# Substitutions in a minibinder against a bacterial ThiamineS protein

The target was a ThiamineS protein from bacteria, possibly a single domain of it: MEVKVRLFATLRDGRGKELMLDLPGEVTPERIINELDIPQKEIAILLINGRDGTFSTILKEEDTVSLFPPVGGG

The starting minibinder was: PSRREYSRQLIEIARQNLGSARRMLRDLKRFVRKAYREAPRRIADTMEDGYFMAKSMLNGGQSPRSVVRKLKAFLQ

A model of the two together, with the target as the first chain:
Amino acid sequence: MEVKVRLFATLRDGRGKELMLDLPGEVTPERIINELDIPQKEIAILLINGRDGTFSTILKEEDTVSLFPPVGGG
Amino acid sequence: PSRREYSRQLIEIARQNLGSARRMLRDLKRFVRKAYREAPRRIADTMEDGYFMAKSMLNGGQSPRSVVRKLKAFLQ
């Protein structure tokens, strides 16, 4: 299954801003971040095809996942 | 201006364009270009991330009002 992953802000560092992942079996955002070594706590907003999703959402072929980290400092 | 001020301005532009997703994206993109001319790079990068969030959501069929709410959650 191929999925497109878009990484924003500091999540790009060492990874790039857009990746195509080809993973066997069912793919979820939880599996994607494990493959990319991104701790779940570093993701504040998760969009699947532009809509809010969960880390357990089962993805489909050609889905796009966008990951945004927390911006606020404070 | 601070990152907080740029964020407030980006959100206000989105609020001013609730009637047209096309105008919202056009005006947000113009604001991002302004940020790259005037602000530190890290602030301009954050404004561009906000623009791409709005673009992704509108392309995914979400409403302009939902974009404003999500931008607030992301940037504030």
């Amino acid at each position: 299954m191929e999925v497109k992953v878009r990484l924003f802000a500091t999540l790009r560092d060492g990874r790039g801003k857009e990746l195509m992942l080809d993973l066997p079996g069912e793919v979820t955002p939880e599996r994607i971040i494990n493959e990319l070594d991104i701790p779940q706590k570093e993701i504040a907003i998760l969009l699947i095809n532009g809509r809010d999703g969960t880390f357990s959402t089962i993805l489909k072929e050609e889905d796009t996942v966008s990951l945004f980290p927390p911006v606020g400092g404070g | 201006p601070s990152r907080r001020e740029y964020s407030r301005q980006l959100i206000e532009i989105a609020r001013q364009n609730l009637g047209s997703a096309r105008r919202m994206l056009r005006d947000l993109k113009r604001f991002v270009r302004k940020a790259y001319r005037e602000a530190p790079r890290r602030i301009a990068d954050t404004m561009e991330d906000g623009y791409f969030m709005a673009k992704s959501m509108l392309n995914g069929g979400q409403s302009p009002r939902s974009v404003v709410r999500k931008l607030k959650a992301f940037l504030q």

All structures were computed, and every binding outcome was inferred from them rather than measured.

1. Arg3Leu and Met57Arg, made together in the starting binder, greatly reduced predicted binding. In helix 1, Arg3 had rested against target Val71, which leucine only grazed. In helix 3, Arg57 replaced faint contacts with target Leu47 and Gly50 by a salt bridge to target Asp52, while binder Gln62 lost its hydrogen bond to the target's Gly50 backbone. Either substitution could have been responsible, and the starting sequence remained the parent.

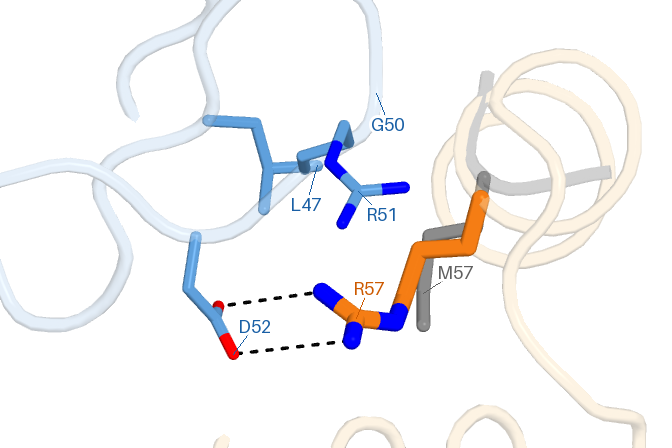
Met57Arg, with the old side chain in gray, the new one in orange and target Leu47, Gly50, Arg51 and Asp52 in blue. Here and below, any dashes link polar atoms that lie close in one sampled model; some don't hold up in repeat predictions, and the text doesn't count them.

2. Gly60Glu, in helix 3, reduced predicted binding. The backbone hydrogen bond to target Arg51 survived, and the new side chain lay against target Asn49 and Gly50. However, binder Thr46 lost contact with target Val71, and binder Gln62 switched its hydrogen bond from target Gly50 to Arg51. Making room for glutamate beside this target loop may have shifted the binder.

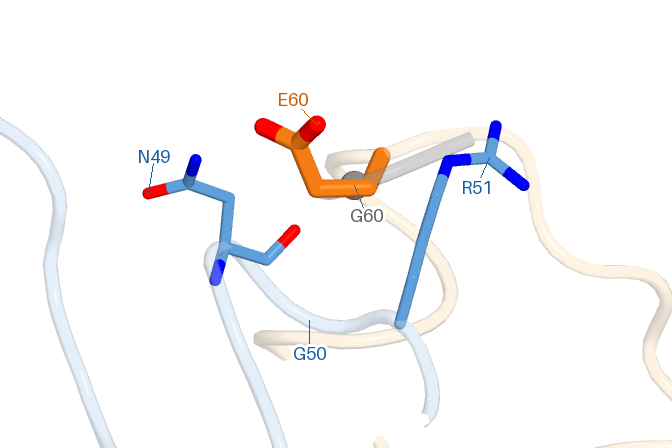
Gly60Glu beside target Asn49, Gly50 and Arg51.

3. Ala73Val, in helix 4, improved predicted binding. Alanine had made no consistent contact with the target, whereas valine reached Ile45 on a target strand. Its binder neighbor Phe74 exchanged contact with Ile45 for target Ala9. The slightly larger hydrophobic side chain probably covered Ile45 and let the ring settle elsewhere. This design became the parent.

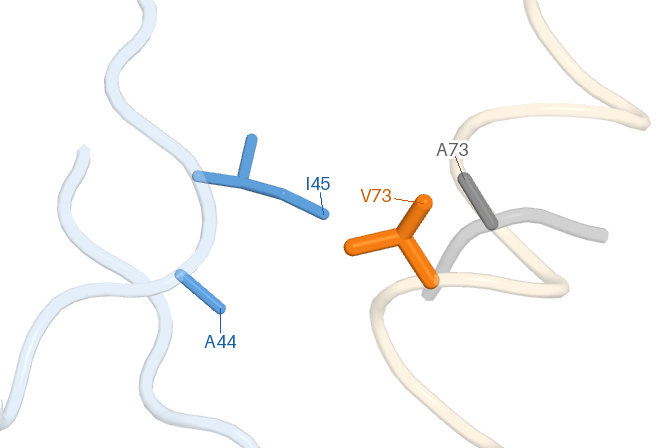
Ala73Val with target Ala44 and Ile45.

4. With Leu75Ala, also in helix 4, predicted binding was reduced. Leucine had only brushed target Gly72, and alanine had no lasting target contact. Binder Phe74 also parted from target Ala9. So small a change in contacts explained little, although leucine may have supported the end of the binder's helix.

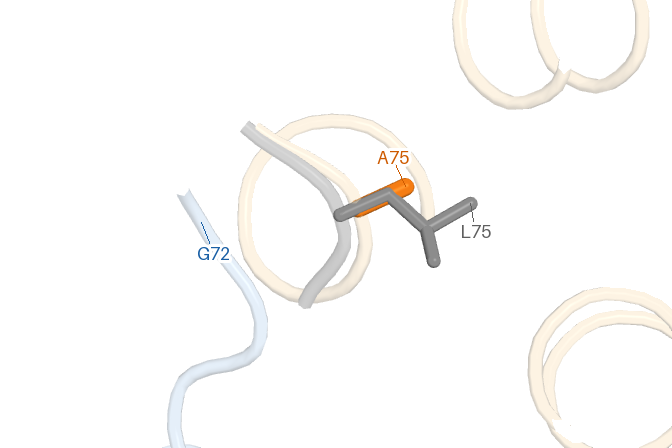
Leu75Ala near target Gly72.

5. Phe74Leu reduced predicted binding. From helix 4, phenylalanine had touched target Ala9, Phe68, Pro69 and Val71, and its backbone had formed a hydrogen bond with that of Val71. Leucine kept Phe68 and Val71 and picked up target Ile45, but lost Ala9, Pro69 and the hydrogen bond. A broad aromatic ring apparently suited this nonpolar patch better than a smaller, branched side chain.

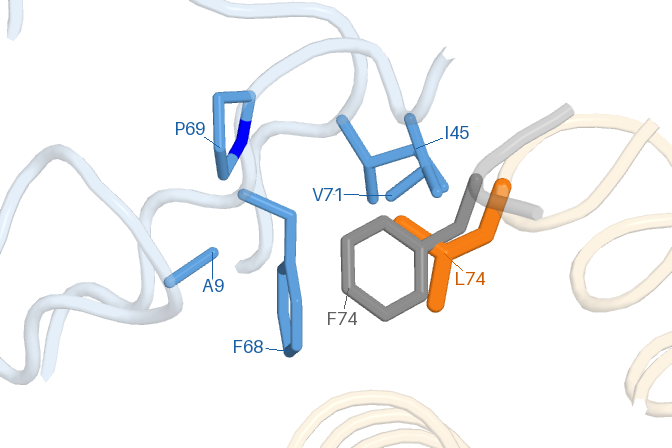
Phe74Leu among target Ala9, Ile45, Phe68, Pro69 and Val71.

6. Gln62Tyr, in the loop between helices 3 and 4, sharply reduced predicted binding. Both residues lay against target Arg51, but tyrosine replaced the hydrogen bond to the target's Gly50 backbone with bonds to the backbone and side chain of target Asp52. Binder Phe74 moved from target Ala9 back to Ile45. The rigid ring may have gained its hydrogen bonds at the expense of the wider fit.

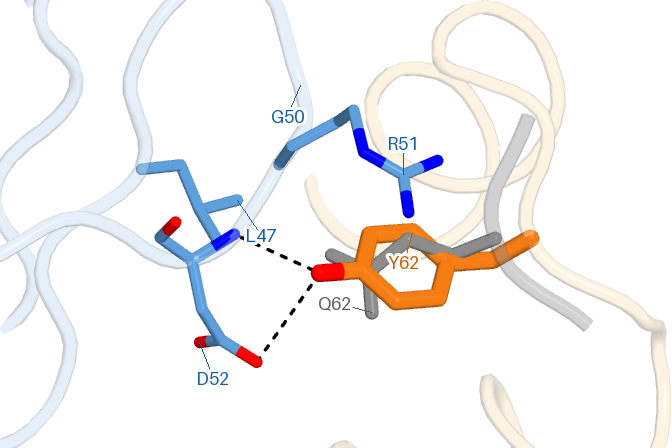
Gln62Tyr with target Leu47, Gly50, Arg51 and Asp52.

7. Gln76Ser, at the binder's C terminus, left predicted binding essentially unchanged. Glutamine had skimmed target Gly72 and Gly73, while serine formed a backbone-to-backbone hydrogen bond with Gly72. Binder Phe74 again lost target Ala9, so that loss did not always accompany a poorer result. The parent kept Gln76.

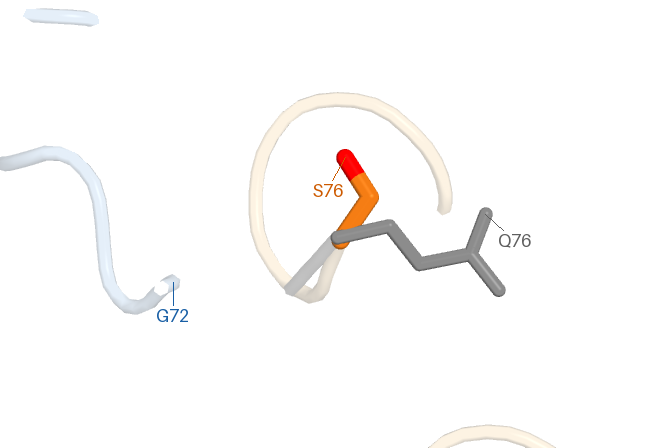
Gln76Ser next to target Gly72.

8. Met53Ala, in helix 3, reduced predicted binding. Methionine had spanned Ile45 and Phe68 on the target's strands, but alanine reached only Phe68. Binder Val73 also lost target Ile45, binder Gln62 lost target Arg51, and binder Phe74 shifted from target Ala9 to Ile45. A methyl group was probably too small to fill this hydrophobic space.

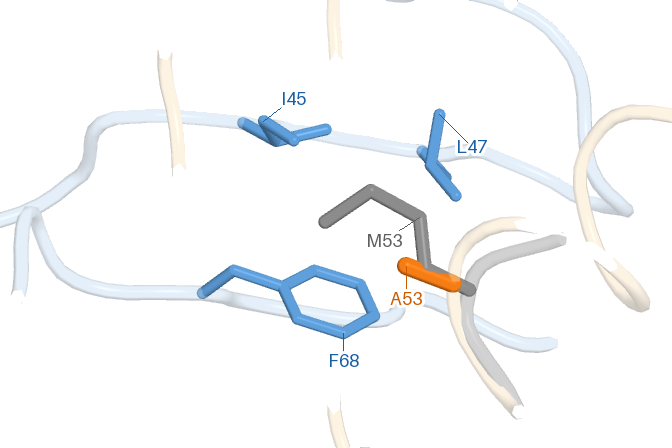
Met53Ala facing target Ile45, Leu47 and Phe68.

9. With Met53Leu, predicted binding was improved. Leucine touched the same target residues as methionine, Ile45 and Phe68, so the contacts did not explain the gain. Leucine is similar in size but less flexible, and may have filled the space at a lower cost in side-chain freedom. The new parent carried Leu53 and Val73.

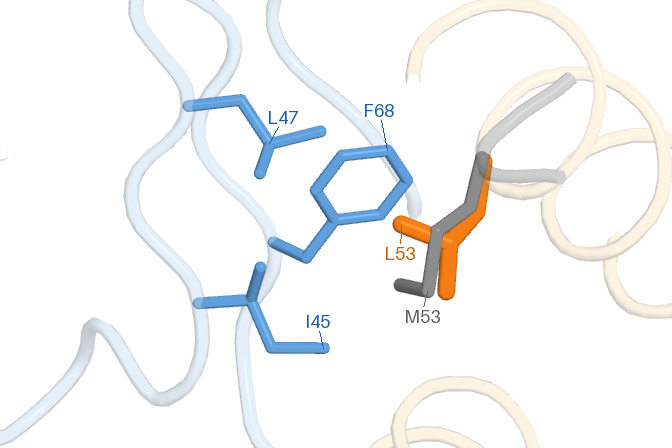
Met53Leu facing target Ile45, Leu47 and Phe68.

10. Val73Phe reduced predicted binding. The ring kept valine's contact with target Ile45 and added target Ala44. Next to it, however, binder Phe74 moved from target Ala9 to Ile45 and lost its backbone hydrogen bond to target Val71, while binder Met57 came away from target Leu47. Since valine outperformed both alanine and phenylalanine, the position seemed to suit an intermediate size.

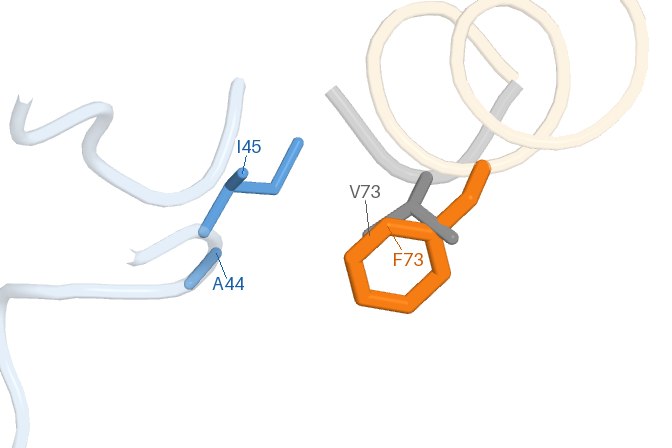
Val73Phe with target Ala44 and Ile45.

11. Leu53Tyr greatly reduced predicted binding. Tyrosine retained target Ile45 and Phe68 and extended to Leu47, and binder Phe74 gained contact with Ile45. Yet binder Asp49, a helical turn from position 53, lost its contact with target Phe8, its hydrogen bond to the target's Ala9 backbone and its salt bridge to target Arg12. The bulky ring probably pushed that part of helix 3 out of place.

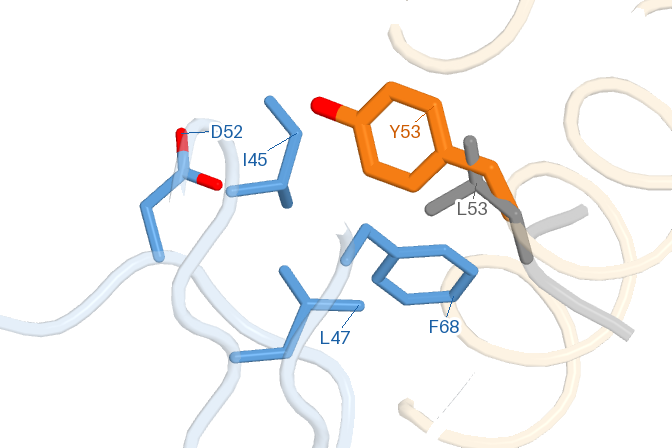
Leu53Tyr with target Ile45, Leu47, Asp52 and Phe68.

12. When Phe74Met was combined with Leu75Pro, predicted binding was strongly reduced. Methionine touched target Ile45 and Phe68, giving up the ring's contacts with Ala9, Pro69 and Val71 and the backbone hydrogen bond. Proline grazed target Val71 where leucine had grazed Gly72. Binder Arg3 lost target Val71, and binder Val73 lost target Ile45. Proline lacks an amide hydrogen and may have distorted the end of helix 4, but the two effects could not be separated.

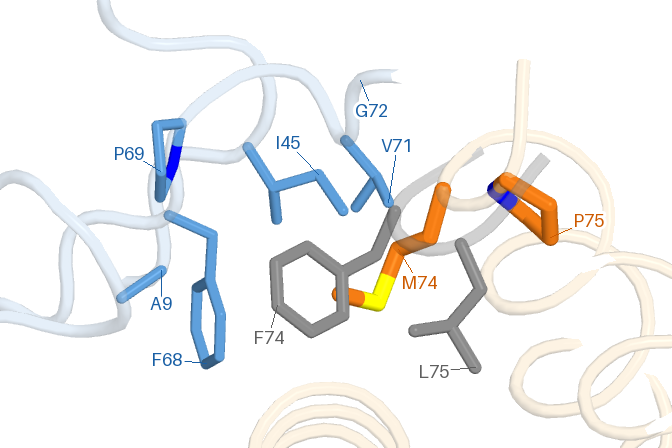
Phe74Met and Leu75Pro with target Ala9, Ile45, Phe68, Pro69, Val71 and Gly72.

13. Phe52Glu and Gln76Leu together improved predicted binding. In helix 3, glutamate preserved phenylalanine's contact with target Phe8 and added a salt bridge to target Arg6, which also gained a hydrogen bond with binder Ser56. Leu76, like glutamine, only skimmed target Gly72 and Gly73. A polar residue plausibly suited the surroundings of Arg6, although neither substitution was tested alone. Both were carried into the parent.

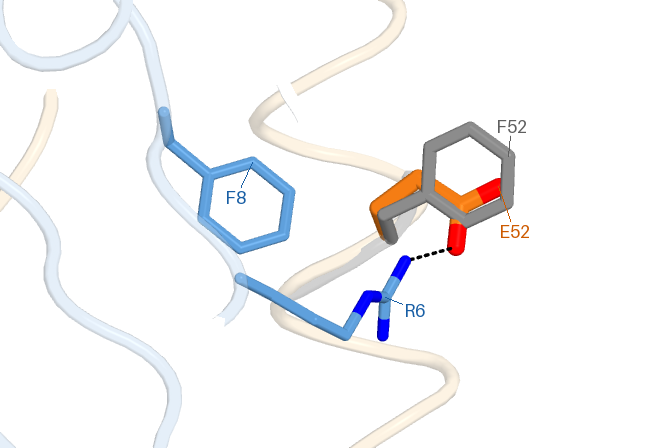
Phe52Glu beside target Arg6 and Phe8.

14. After Lys70His, in helix 4, predicted binding was about the same. Lysine had lain against target Ile45 and formed a salt bridge with target Asp52. Histidine touched both and made a hydrogen bond to Asp52, while binder Gln62 moved its hydrogen bond from target Gly50 to Asp52. One polar arrangement apparently stood in for the other, and the parent kept Lys70.

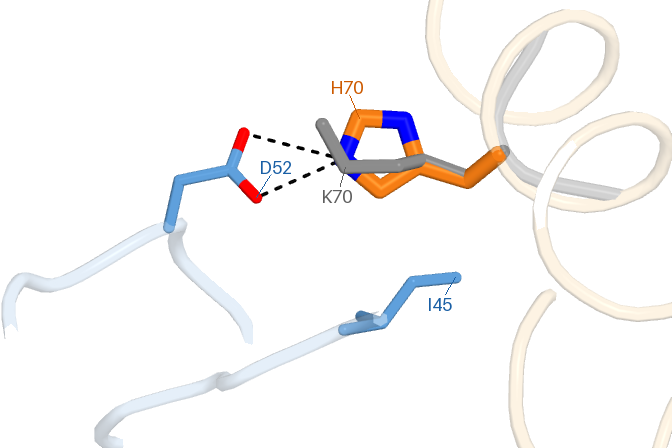
Lys70His beside target Ile45 and Asp52.

15. Leu53Val paired with Gly61Gln greatly reduced predicted binding. Valine still met target Ile45 and Phe68, and binder loop position 61 stayed in marginal contact with target Arg51. As in design 11, binder Asp49 lost its interactions with target Phe8, Ala9 and Arg12, and binder Phe74 gained target Ile45. The shorter, beta-branched valine may have reseated helix 3, or the loop may have needed glycine's flexibility.

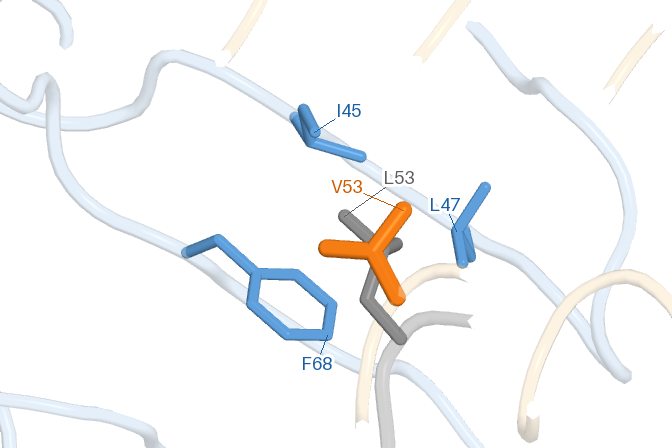
Leu53Val facing target Ile45, Leu47 and Phe68.

16. Glu52Ser left predicted binding effectively unchanged. Serine maintained the contact with target Phe8 but could not form the salt bridge to target Arg6, which therefore appeared dispensable. The gain in design 13 may instead have come from removing phenylalanine, from the hydrogen bond of binder Ser56, or from Leu76. Glu52 stayed in the parent.

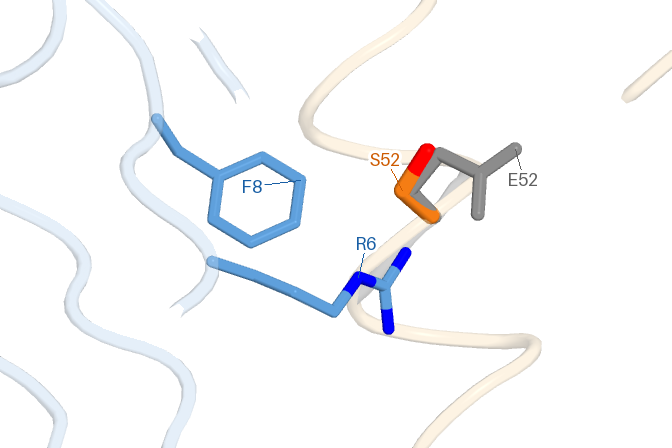
Glu52Ser beside target Arg6 and Phe8.

17. With Gly61Ile and Phe74Ile together, predicted binding was reduced. Ile61 lost glycine's faint contact with target Arg51. Ile74 met target Ile45 and Phe68 but lacked the ring's contacts with Ala9, Pro69 and Val71 and the backbone hydrogen bond. Binder Arg3 also lost target Val71, and binder Gln62 lost its bond to target Gly50. The result echoed design 5, though the loop substitution may have contributed, and neither was kept.

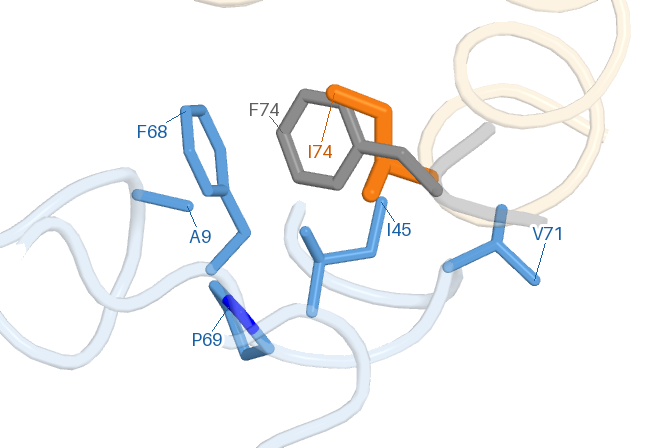
Phe74Ile among target Ala9, Ile45, Phe68, Pro69 and Val71.

Design 13 was the best overall, with predicted binding greatly improved over the start. It carried Phe52Glu, Met53Leu, Ala73Val and Gln76Leu: PSRREYSRQLIEIARQNLGSARRMLRDLKRFVRKAYREAPRRIADTMEDGYELAKSMLNGGQSPRSVVRKLKVFLL

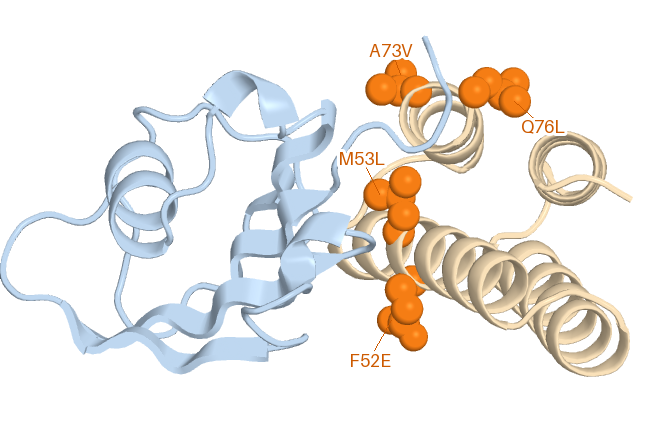
The final complex, with the target in pale blue, the binder in pale orange and side chains that differ from the start as orange spheres.

Against this target, the predictions favored closely sized hydrophobic side chains on binder helices 3 and 4: leucine at 53 against target Ile45 and Phe68, valine at 73 against Ile45, and phenylalanine at 74 across target Ala9, Phe68, Pro69 and Val71. Polar contacts surrounded this core, with binder Asp49 engaging target Ala9 and Arg12, and binder Gly60 and Gln62 bonding to target Arg51 and Gly50, respectively. Binder position 52 accepted glutamate or serine near target Arg6, and position 70 accepted lysine or histidine near target Asp52.

The predictions disfavored alanine or an aromatic ring at binder positions 53 and 73, aliphatic replacements for Phe74, added bulk at 60 or 62, and trimming Leu75 to alanine. A new local contact was generally a poor trade when established contacts elsewhere, especially those of binder Asp49, were lost with it.